# Redesigning a minibinder for a hemerythrin domain protein

The target is a hemerythrin HHE cation binding domain-containing protein from Bacteroidota. Its binding site combines a helical face of histidine, leucine and tryptophan side chains with nearby arginines and loops from both ends of the chain.

Target sequence: MTPKPLKRHKALQPLSREHHHGLLLSWKIRSGFSKNIEIERIKQYADWFFENHLIPHFALEETHIFTILPSDNELVKRALAEHRRLKRLFTNDEDAAKNLHKIEEELEQHIRFEERTLFPEIQKAATEEQLALIAEIHHEEGFVDNVKDEFWR

Starting binder, 67 residues: MTPEEVERIREALREMYREGIIDEDQMEDLLEWFDYYVREYGLSIRDAIDILGVPEEIEEELKRRAQ

Predicted complex (target, then binder):
Amino acid sequence: MTPKPLKRHKALQPLSREHHHGLLLSWKIRSGFSKNIEIERIKQYADWFFENHLIPHFALEETHIFTILPSDNELVKRALAEHRRLKRLFTNDEDAAKNLHKIEEELEQHIRFEERTLFPEIQKAATEEQLALIAEIHHEEGFVDNVKDEFWR
Amino acid sequence: MTPEEVERIREALREMYREGIIDEDQMEDLLEWFDYYVREYGLSIRDAIDILGVPEEIEEELKRRAQ
């Protein structure tokens, strides 16, 4: 039986587009390791992405998206725990190579959890008023990549 | 990666739409992101398909049709 493809409500589409750039970060880190790129070059890009894209993305989710479900919901608790874990990995400056390996694996896993499991449940629970508010608060500005050191090329 | 391989993936997505496996909005979205990954970032076909993020069954179907 072929499952139905996931359809994302328009209000959540900007977040799903941001998830594509997160998946690209994971790929860029893997590419850097595959090309034997100096760890600090990979870390500088990862830090830039974290500060400029992930932190605001997580904050919007935690404030306006995850709150659509009850705070004791197991999927919400998992999402929040994964956000805390990822923040620790990005901000721990000891053993950058080890942390970057974990970041590329765990960020990808987290994004797929949100896209495949959490967001479908949020869409089912959300009222039209909640979805309209999300659409009003979050406008997709377009991703402007940091091109100073494109080590994955 | 060859233009032929890229077009085979694109045609597979169109076939899946015509057969009702994905709808038109999904097909257009997947074509846009696939082209972006390959053209702008130079991802391999395999990496580009992996990053599309579709359900596993859809990913397997896409790979099967693109052979």

Initially, W33, Y37 and Y41 on the binder's second helix and I51 on its third cover a patch around target H20, L23, L24 and W27. Residues belong to the binder unless marked as the target's, and each mutant is built from and compared with the best design so far, called the reference. Structures and outcomes alike are computed, not measured, and reflect how a prediction model judges each interface.

1. What do W33F, D47E and A48M do together? They are predicted to impair binding. In the reference, W33 lies against target R17, H20 and H21, while D47 hydrogen bonds to target W27. The mutant cannot be placed reliably, so the fate of those contacts is unknown.

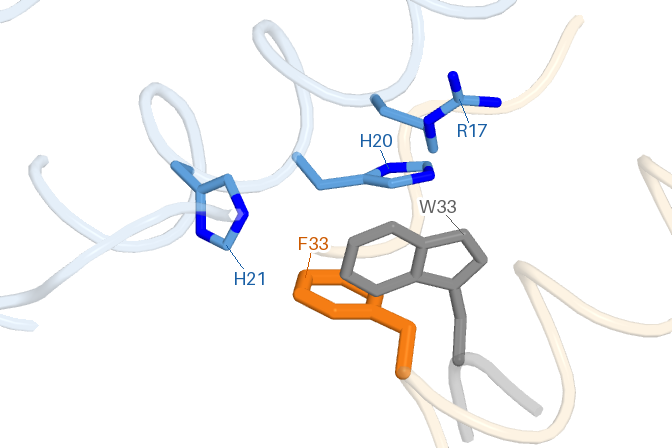
W33F beside target R17, H20 and H21, with the old side chain gray, the new one orange and target residues blue. Throughout, dashed lines are the polar contacts of just the one model drawn; the text goes by what most predictions agree on, which may be fewer bonds.

2. How about Y36L, D47L, V54L and E57K? The predicted effect is negative, with no dependable pose. Leucine removes the Y36 ring that meets target H21 and cannot reproduce the D47 side-chain hydrogen bond to target W27, either of which may matter.

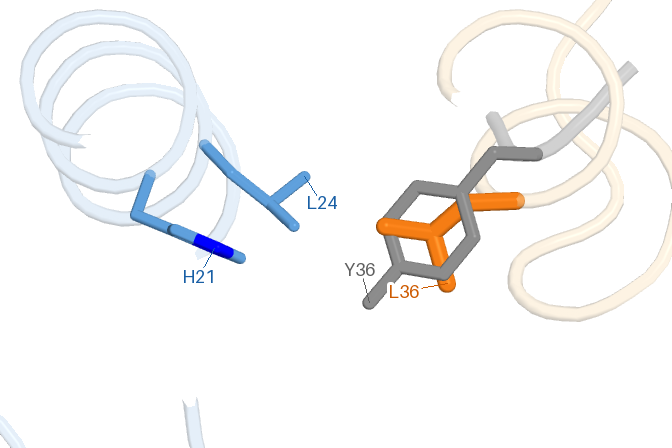
Y36L near target H21 and L24.

3. What follows from W33L, Y37M, V54M and I58M? The modelled interaction gets weaker, and its geometry is uncertain. Both W33 and Y37 normally touch target H20, and aliphatic replacements may be poor substitutes for their flat rings and the tyrosine hydroxyl.

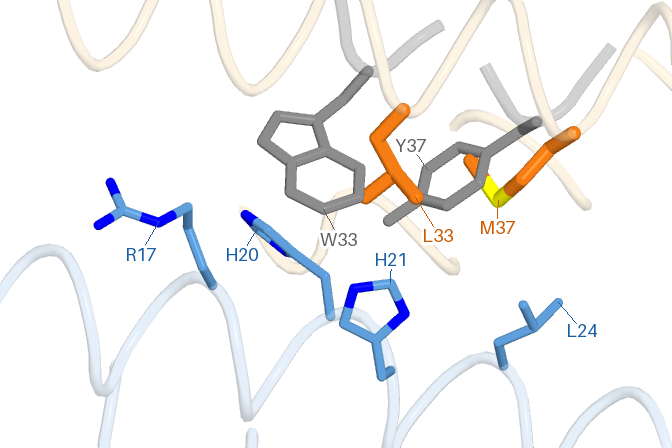
W33L and Y37M with target R17, H20, H21 and L24.

4. Does I58V make a difference alone? Predicted binding is about the same, so the reference stays. I58, on the fourth helix, only grazes target P3 and P5, leaving the shorter valine little to lose.

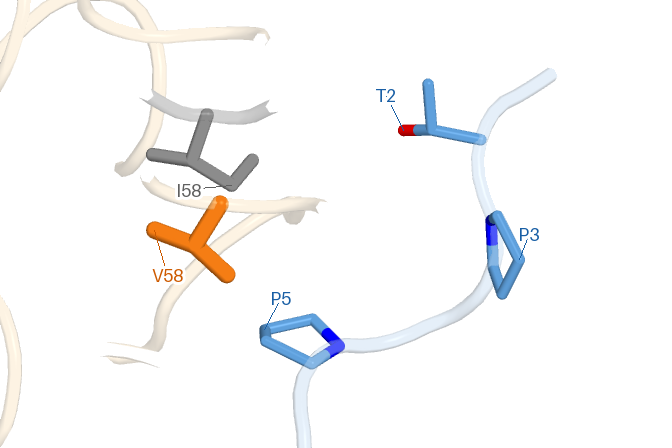
I58V beside target T2, P3 and P5.

5. How do Q26W, Y37Q, D47Y and I58L fare? This mutant underperforms in silico. Q26, Y37 and D47 supply hydrogen bonds to the target's L6 backbone, H20 and W27, respectively. Disrupting them could be costly, but no trustworthy pose confirms this.

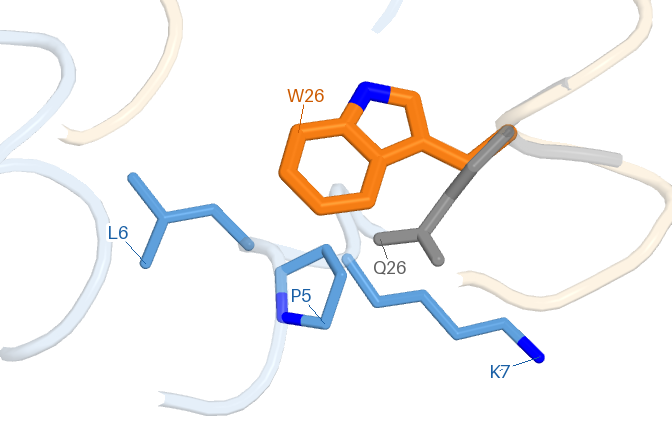
Q26W laid onto the reference pose, near target P5, L6 and K7.

6. What happens with I45V, I51F and V54L? They are predicted to improve binding greatly, and all three carry forward. F51 keeps isoleucine's partners, target L23 and W27, and its larger ring plausibly covers that hydrophobic surface better, although D47 loses contact with target W27. L54 retains a backbone hydrogen bond to target R116, and position 45 makes no lasting contact. The individual contributions are not separated.

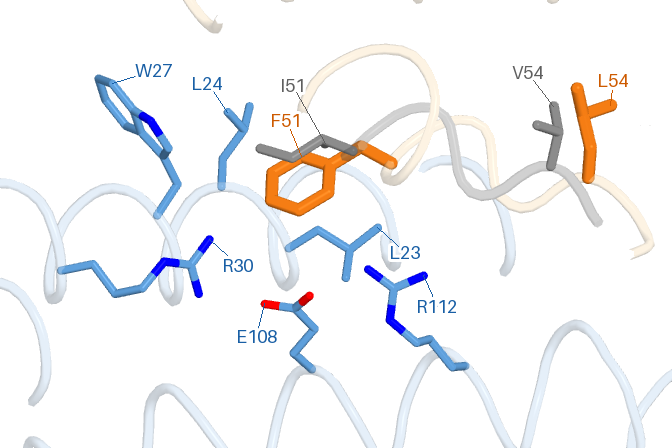
I51F and V54L with target L23, W27, E108 and R112.

7. What is the effect of Y36Q, L54E, P55V and E59Q? The set is expected to reduce affinity. The binder shifts, bringing E54 against target R8 and S16. Position 36 leaves target L24, the E59 salt bridge to target R116 becomes a hydrogen bond, and D50 loses its bridge to target R112. The new contacts apparently fail to compensate.

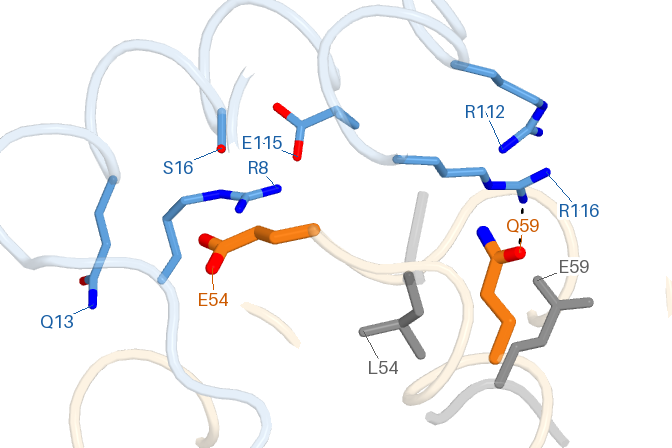
L54E and E59Q near target R8, S16 and R116, with the old binder laid onto the new pose.

8. And W33T, E40Q, D50Y and G53D? The modelled interaction gets much weaker, and no pose is convincing. The changes remove the large W33 ring and the acids that pair with target R153 and R112, so lost packing and lost charge pairing are both candidates.

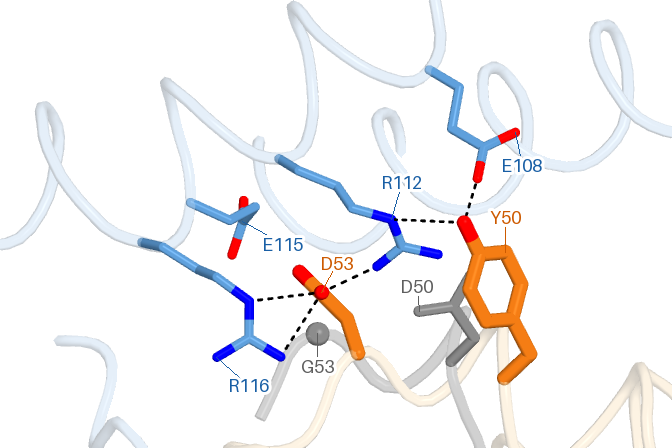
D50Y and G53D near target E108, R112, E115 and R116.

9. Where do Q26M, W33L, Y41P and D50M lead? The predicted effect is strongly negative. Y41 normally nestles among target L24, W27, K28 and W152. Proline lacks that reach and may distort the second helix, though with several changes and an unresolved pose this is conjecture.

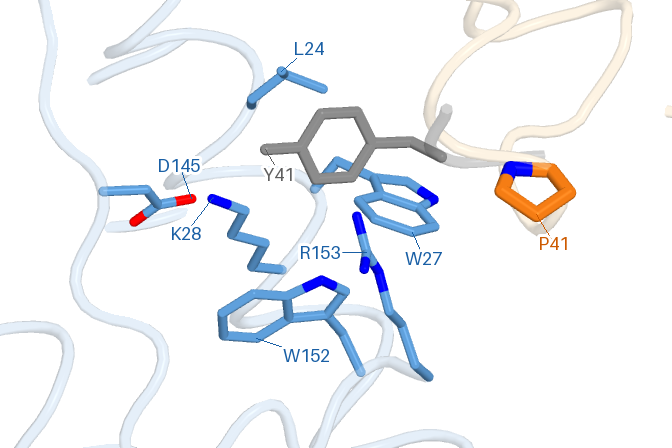
Y41P among target L24, W27, K28 and W152.

10. Does I22M matter? The predicted effect is roughly neutral, and it is not kept. This loop position brushes target P5 before and target L6 after. Its neighbours gain contacts with target P3 and L6 but release target K7, perhaps an even trade.

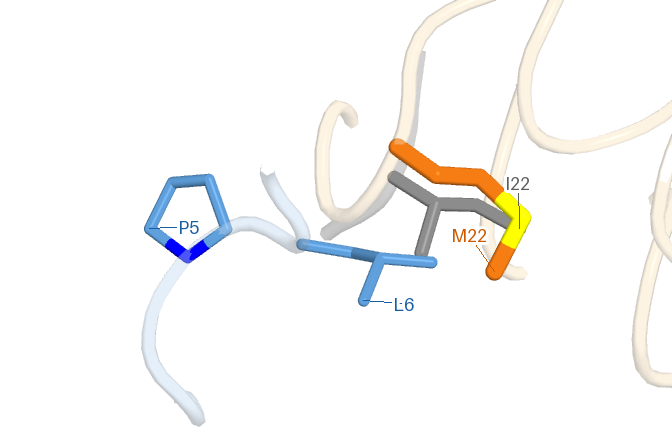
I22M beside target P5 and L6.

11. How does a mutant with D29Y, F51V and G53E compare? It underperforms badly in silico. Y29 exchanges a salt bridge to target R17 for a hydrogen bond to target H20. V51 still touches target L23 but loses target W27, while E53 sits against target H20, L23 and E115. Reduced hydrophobic cover and adjacent acids could both hurt.

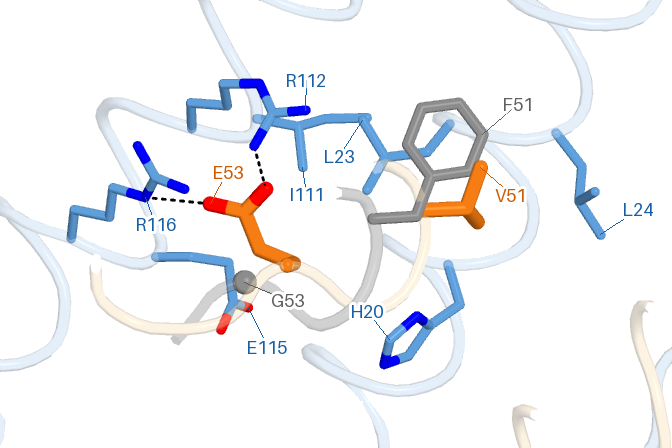
F51V and G53E with target H20, L23 and E115.

12. What about W33F, Y41H, F51I and I58M? They are expected to reduce affinity sharply. F33 loses target R17, H41 gives up target L24 and K28 while hydrogen bonding to target W152, and I51 trades target L23 for target L24. Y37 also loses its bond to target H20. Shrinking several aromatics at once seems to unsettle the central patch.

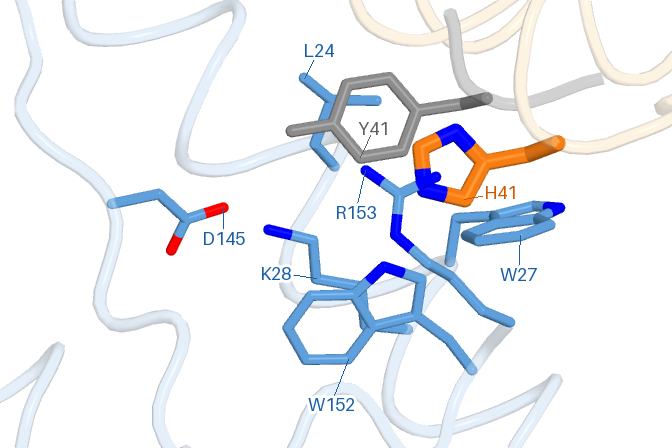
Y41H with target L24, W27, K28, W152 and R153.

13. What does Q26T do alone? The modelled interaction is essentially unchanged, and glutamine stays. Threonine swaps contact with target K7 for a hydrogen bond to the target's L6 backbone, again suggesting that this edge accepts several arrangements.

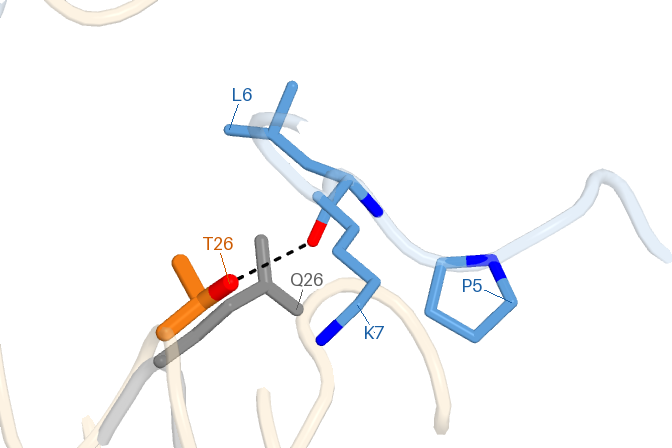
Q26T beside target P5, L6 and K7.

14. How does D29L fare? It is predicted to impair binding severely. Leucine still touches target R17 but cannot form aspartate's salt bridge, and D23 loses its bridge to target K7. A purely nonpolar side chain appears ill suited to this polar spot.

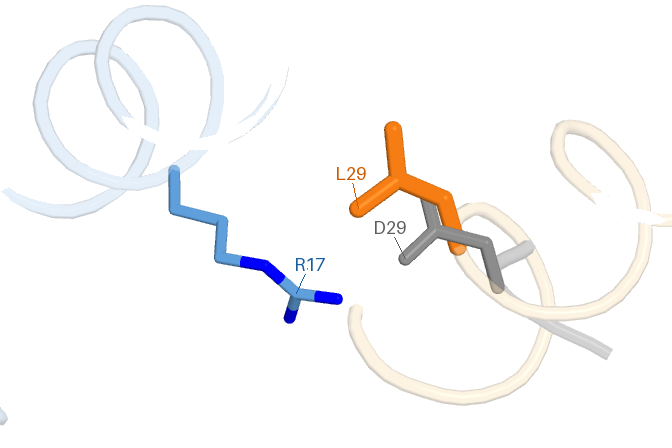
D29L next to target R17.

15. And D29Y by itself? It outperforms the reference in silico and is kept. Tyrosine also gives up the salt bridge, but lies against target R17 and H20 and hydrogen bonds to the histidine. Position 29 therefore seems to need a polar interaction, charged or not. This also points to F51V, G53E or their combination with Y29 as the trouble in mutant 11.

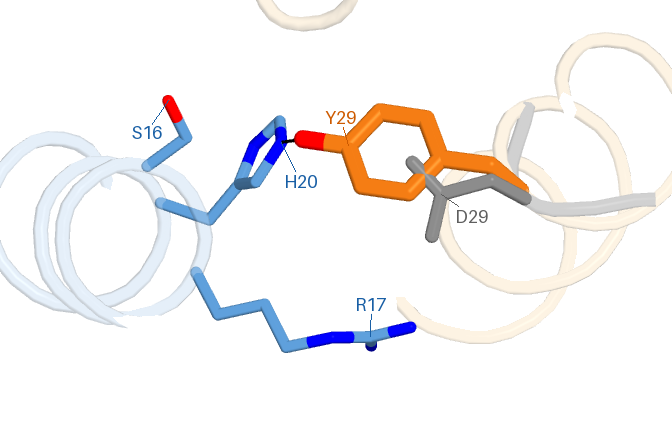
D29Y with target S16, R17 and H20.

16. What comes of Y37H? The predicted effect is strongly negative, leaving the binder's placement in doubt. Y37 hydrogen bonds to target H20 and rests against both it and target L24. Histidine is aromatic and polar too, but probably too short to do both jobs.

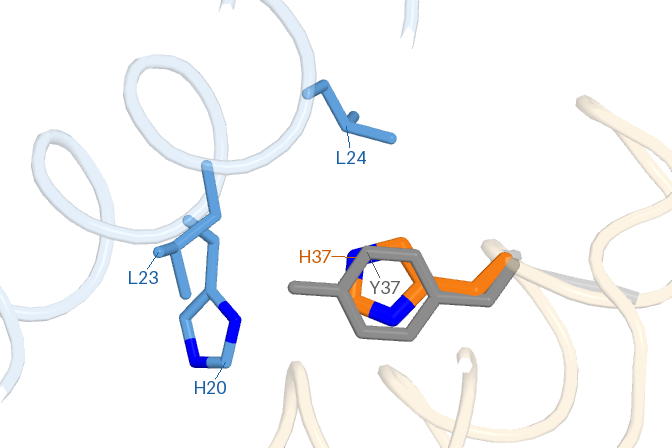
Y37H near target H20, L23 and L24.

17. What do E32W, E40R, R46E and D50N bring? They are expected to enhance affinity, and all four join the reference. N50 has a backbone hydrogen bond to target R112 in place of a salt bridge, and no longer puts a negative charge near target E108. That relief may help, as may a new salt bridge from D47 to target R30. The contacts explain little else: W32 loses a bridge to target R17, E46 has no steady partner, and R40 sits near the like-charged target R153.

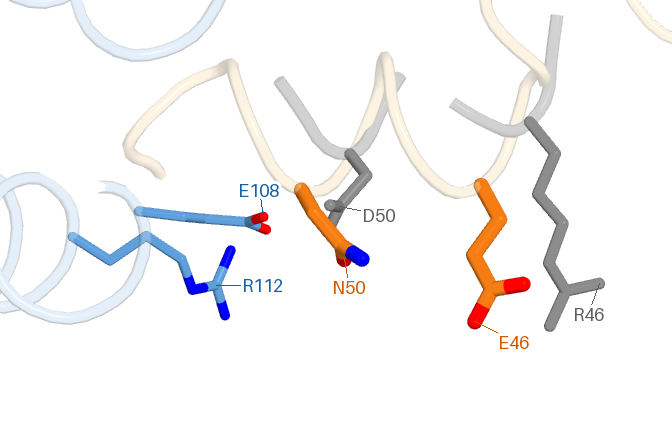
D50N and R46E with target E108 and R112.

18. How do W33A, F51I and E59Y compare? The modelled interaction gets far weaker. A33 no longer reaches target H20, I51 loses target W27 and E108, and Y59 forfeits a salt bridge to target R112. The Y37 bond to target H20 also disappears, so the damage may be shared.

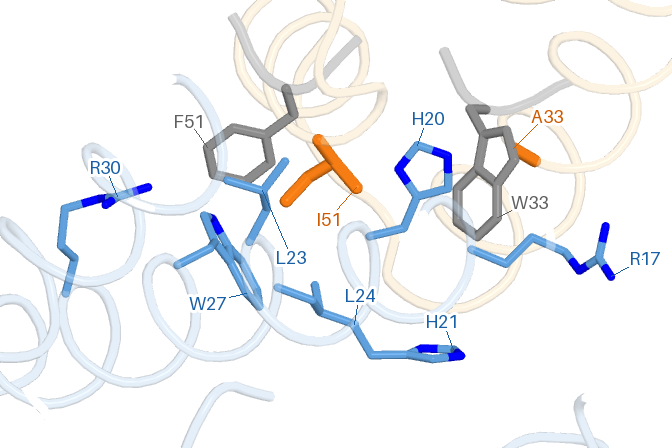
F51I and W33A with target H20, L23, L24 and W27.

19. What results from I22F, D25Y, Y36F and F51W? They are predicted to impair binding heavily, with no reliable pose. D25Y removes the charge that pairs with target K7, and tryptophan may be too bulky where F51 meets target L23, W27 and E108. Neither idea is tested alone.

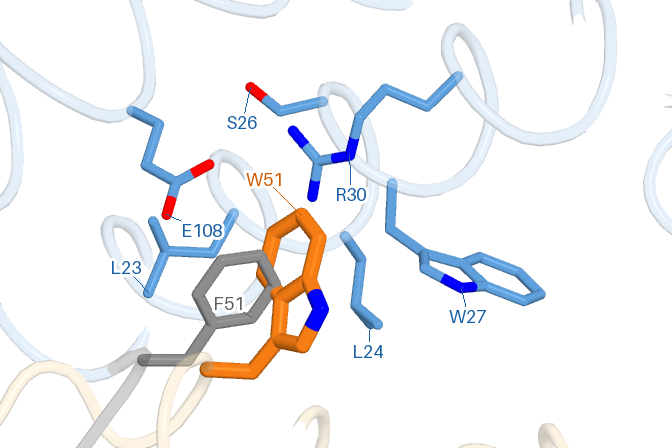
F51W among target L23, W27, R30 and E108.

The best design overall is mutant 17, predicted to bind far better than the start and modelled with a confident interface. It carries D29Y, E32W, E40R, I45V, R46E, D50N, I51F and V54L.

Final sequence: MTPEEVERIREALREMYREGIIDEDQMEYLLWWFDYYVRRYGLSVEDAINFLGLPEEIEEELKRRAQ

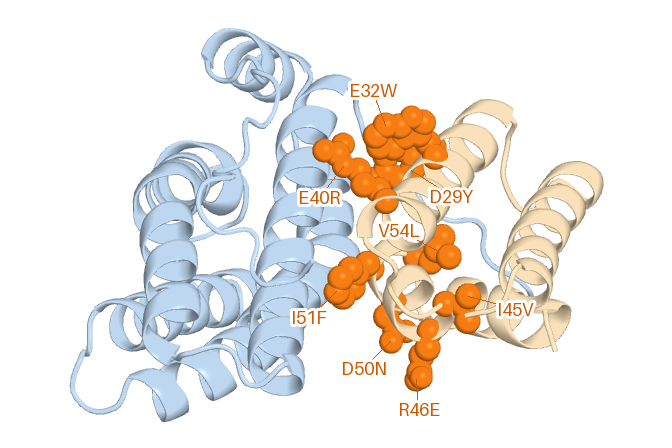
The final complex, with the target pale blue, the binder pale orange and side chains that differ from the start as orange spheres.

The predictions favor an aromatic centre: Y29, W33 and Y37 around target H20, with Y41 and F51 covering the patch formed by target L23, L24 and W27. The clearest evidence is for tyrosine at 29 and 37, where single changes point to the value of a ring that can also hydrogen bond to target H20. Support for W33, Y41 and F51 comes only from combined changes.

Around that centre, the favored design pairs acids with basic residues: D23 and D25 with target K7, D47 with target R30, and E59 with target R112. It has a neutral asparagine at 50, where aspartate lies close to target E108, and backbone hydrogen bonds from 50 and 54 to target arginines. Positions 22, 26 and 58 tolerate the modest single changes tried. The predictions argue against leucine at 29 and histidine at 37 and, less directly, against shrinking the other central aromatics, putting proline at 41 or placing an acid at 53.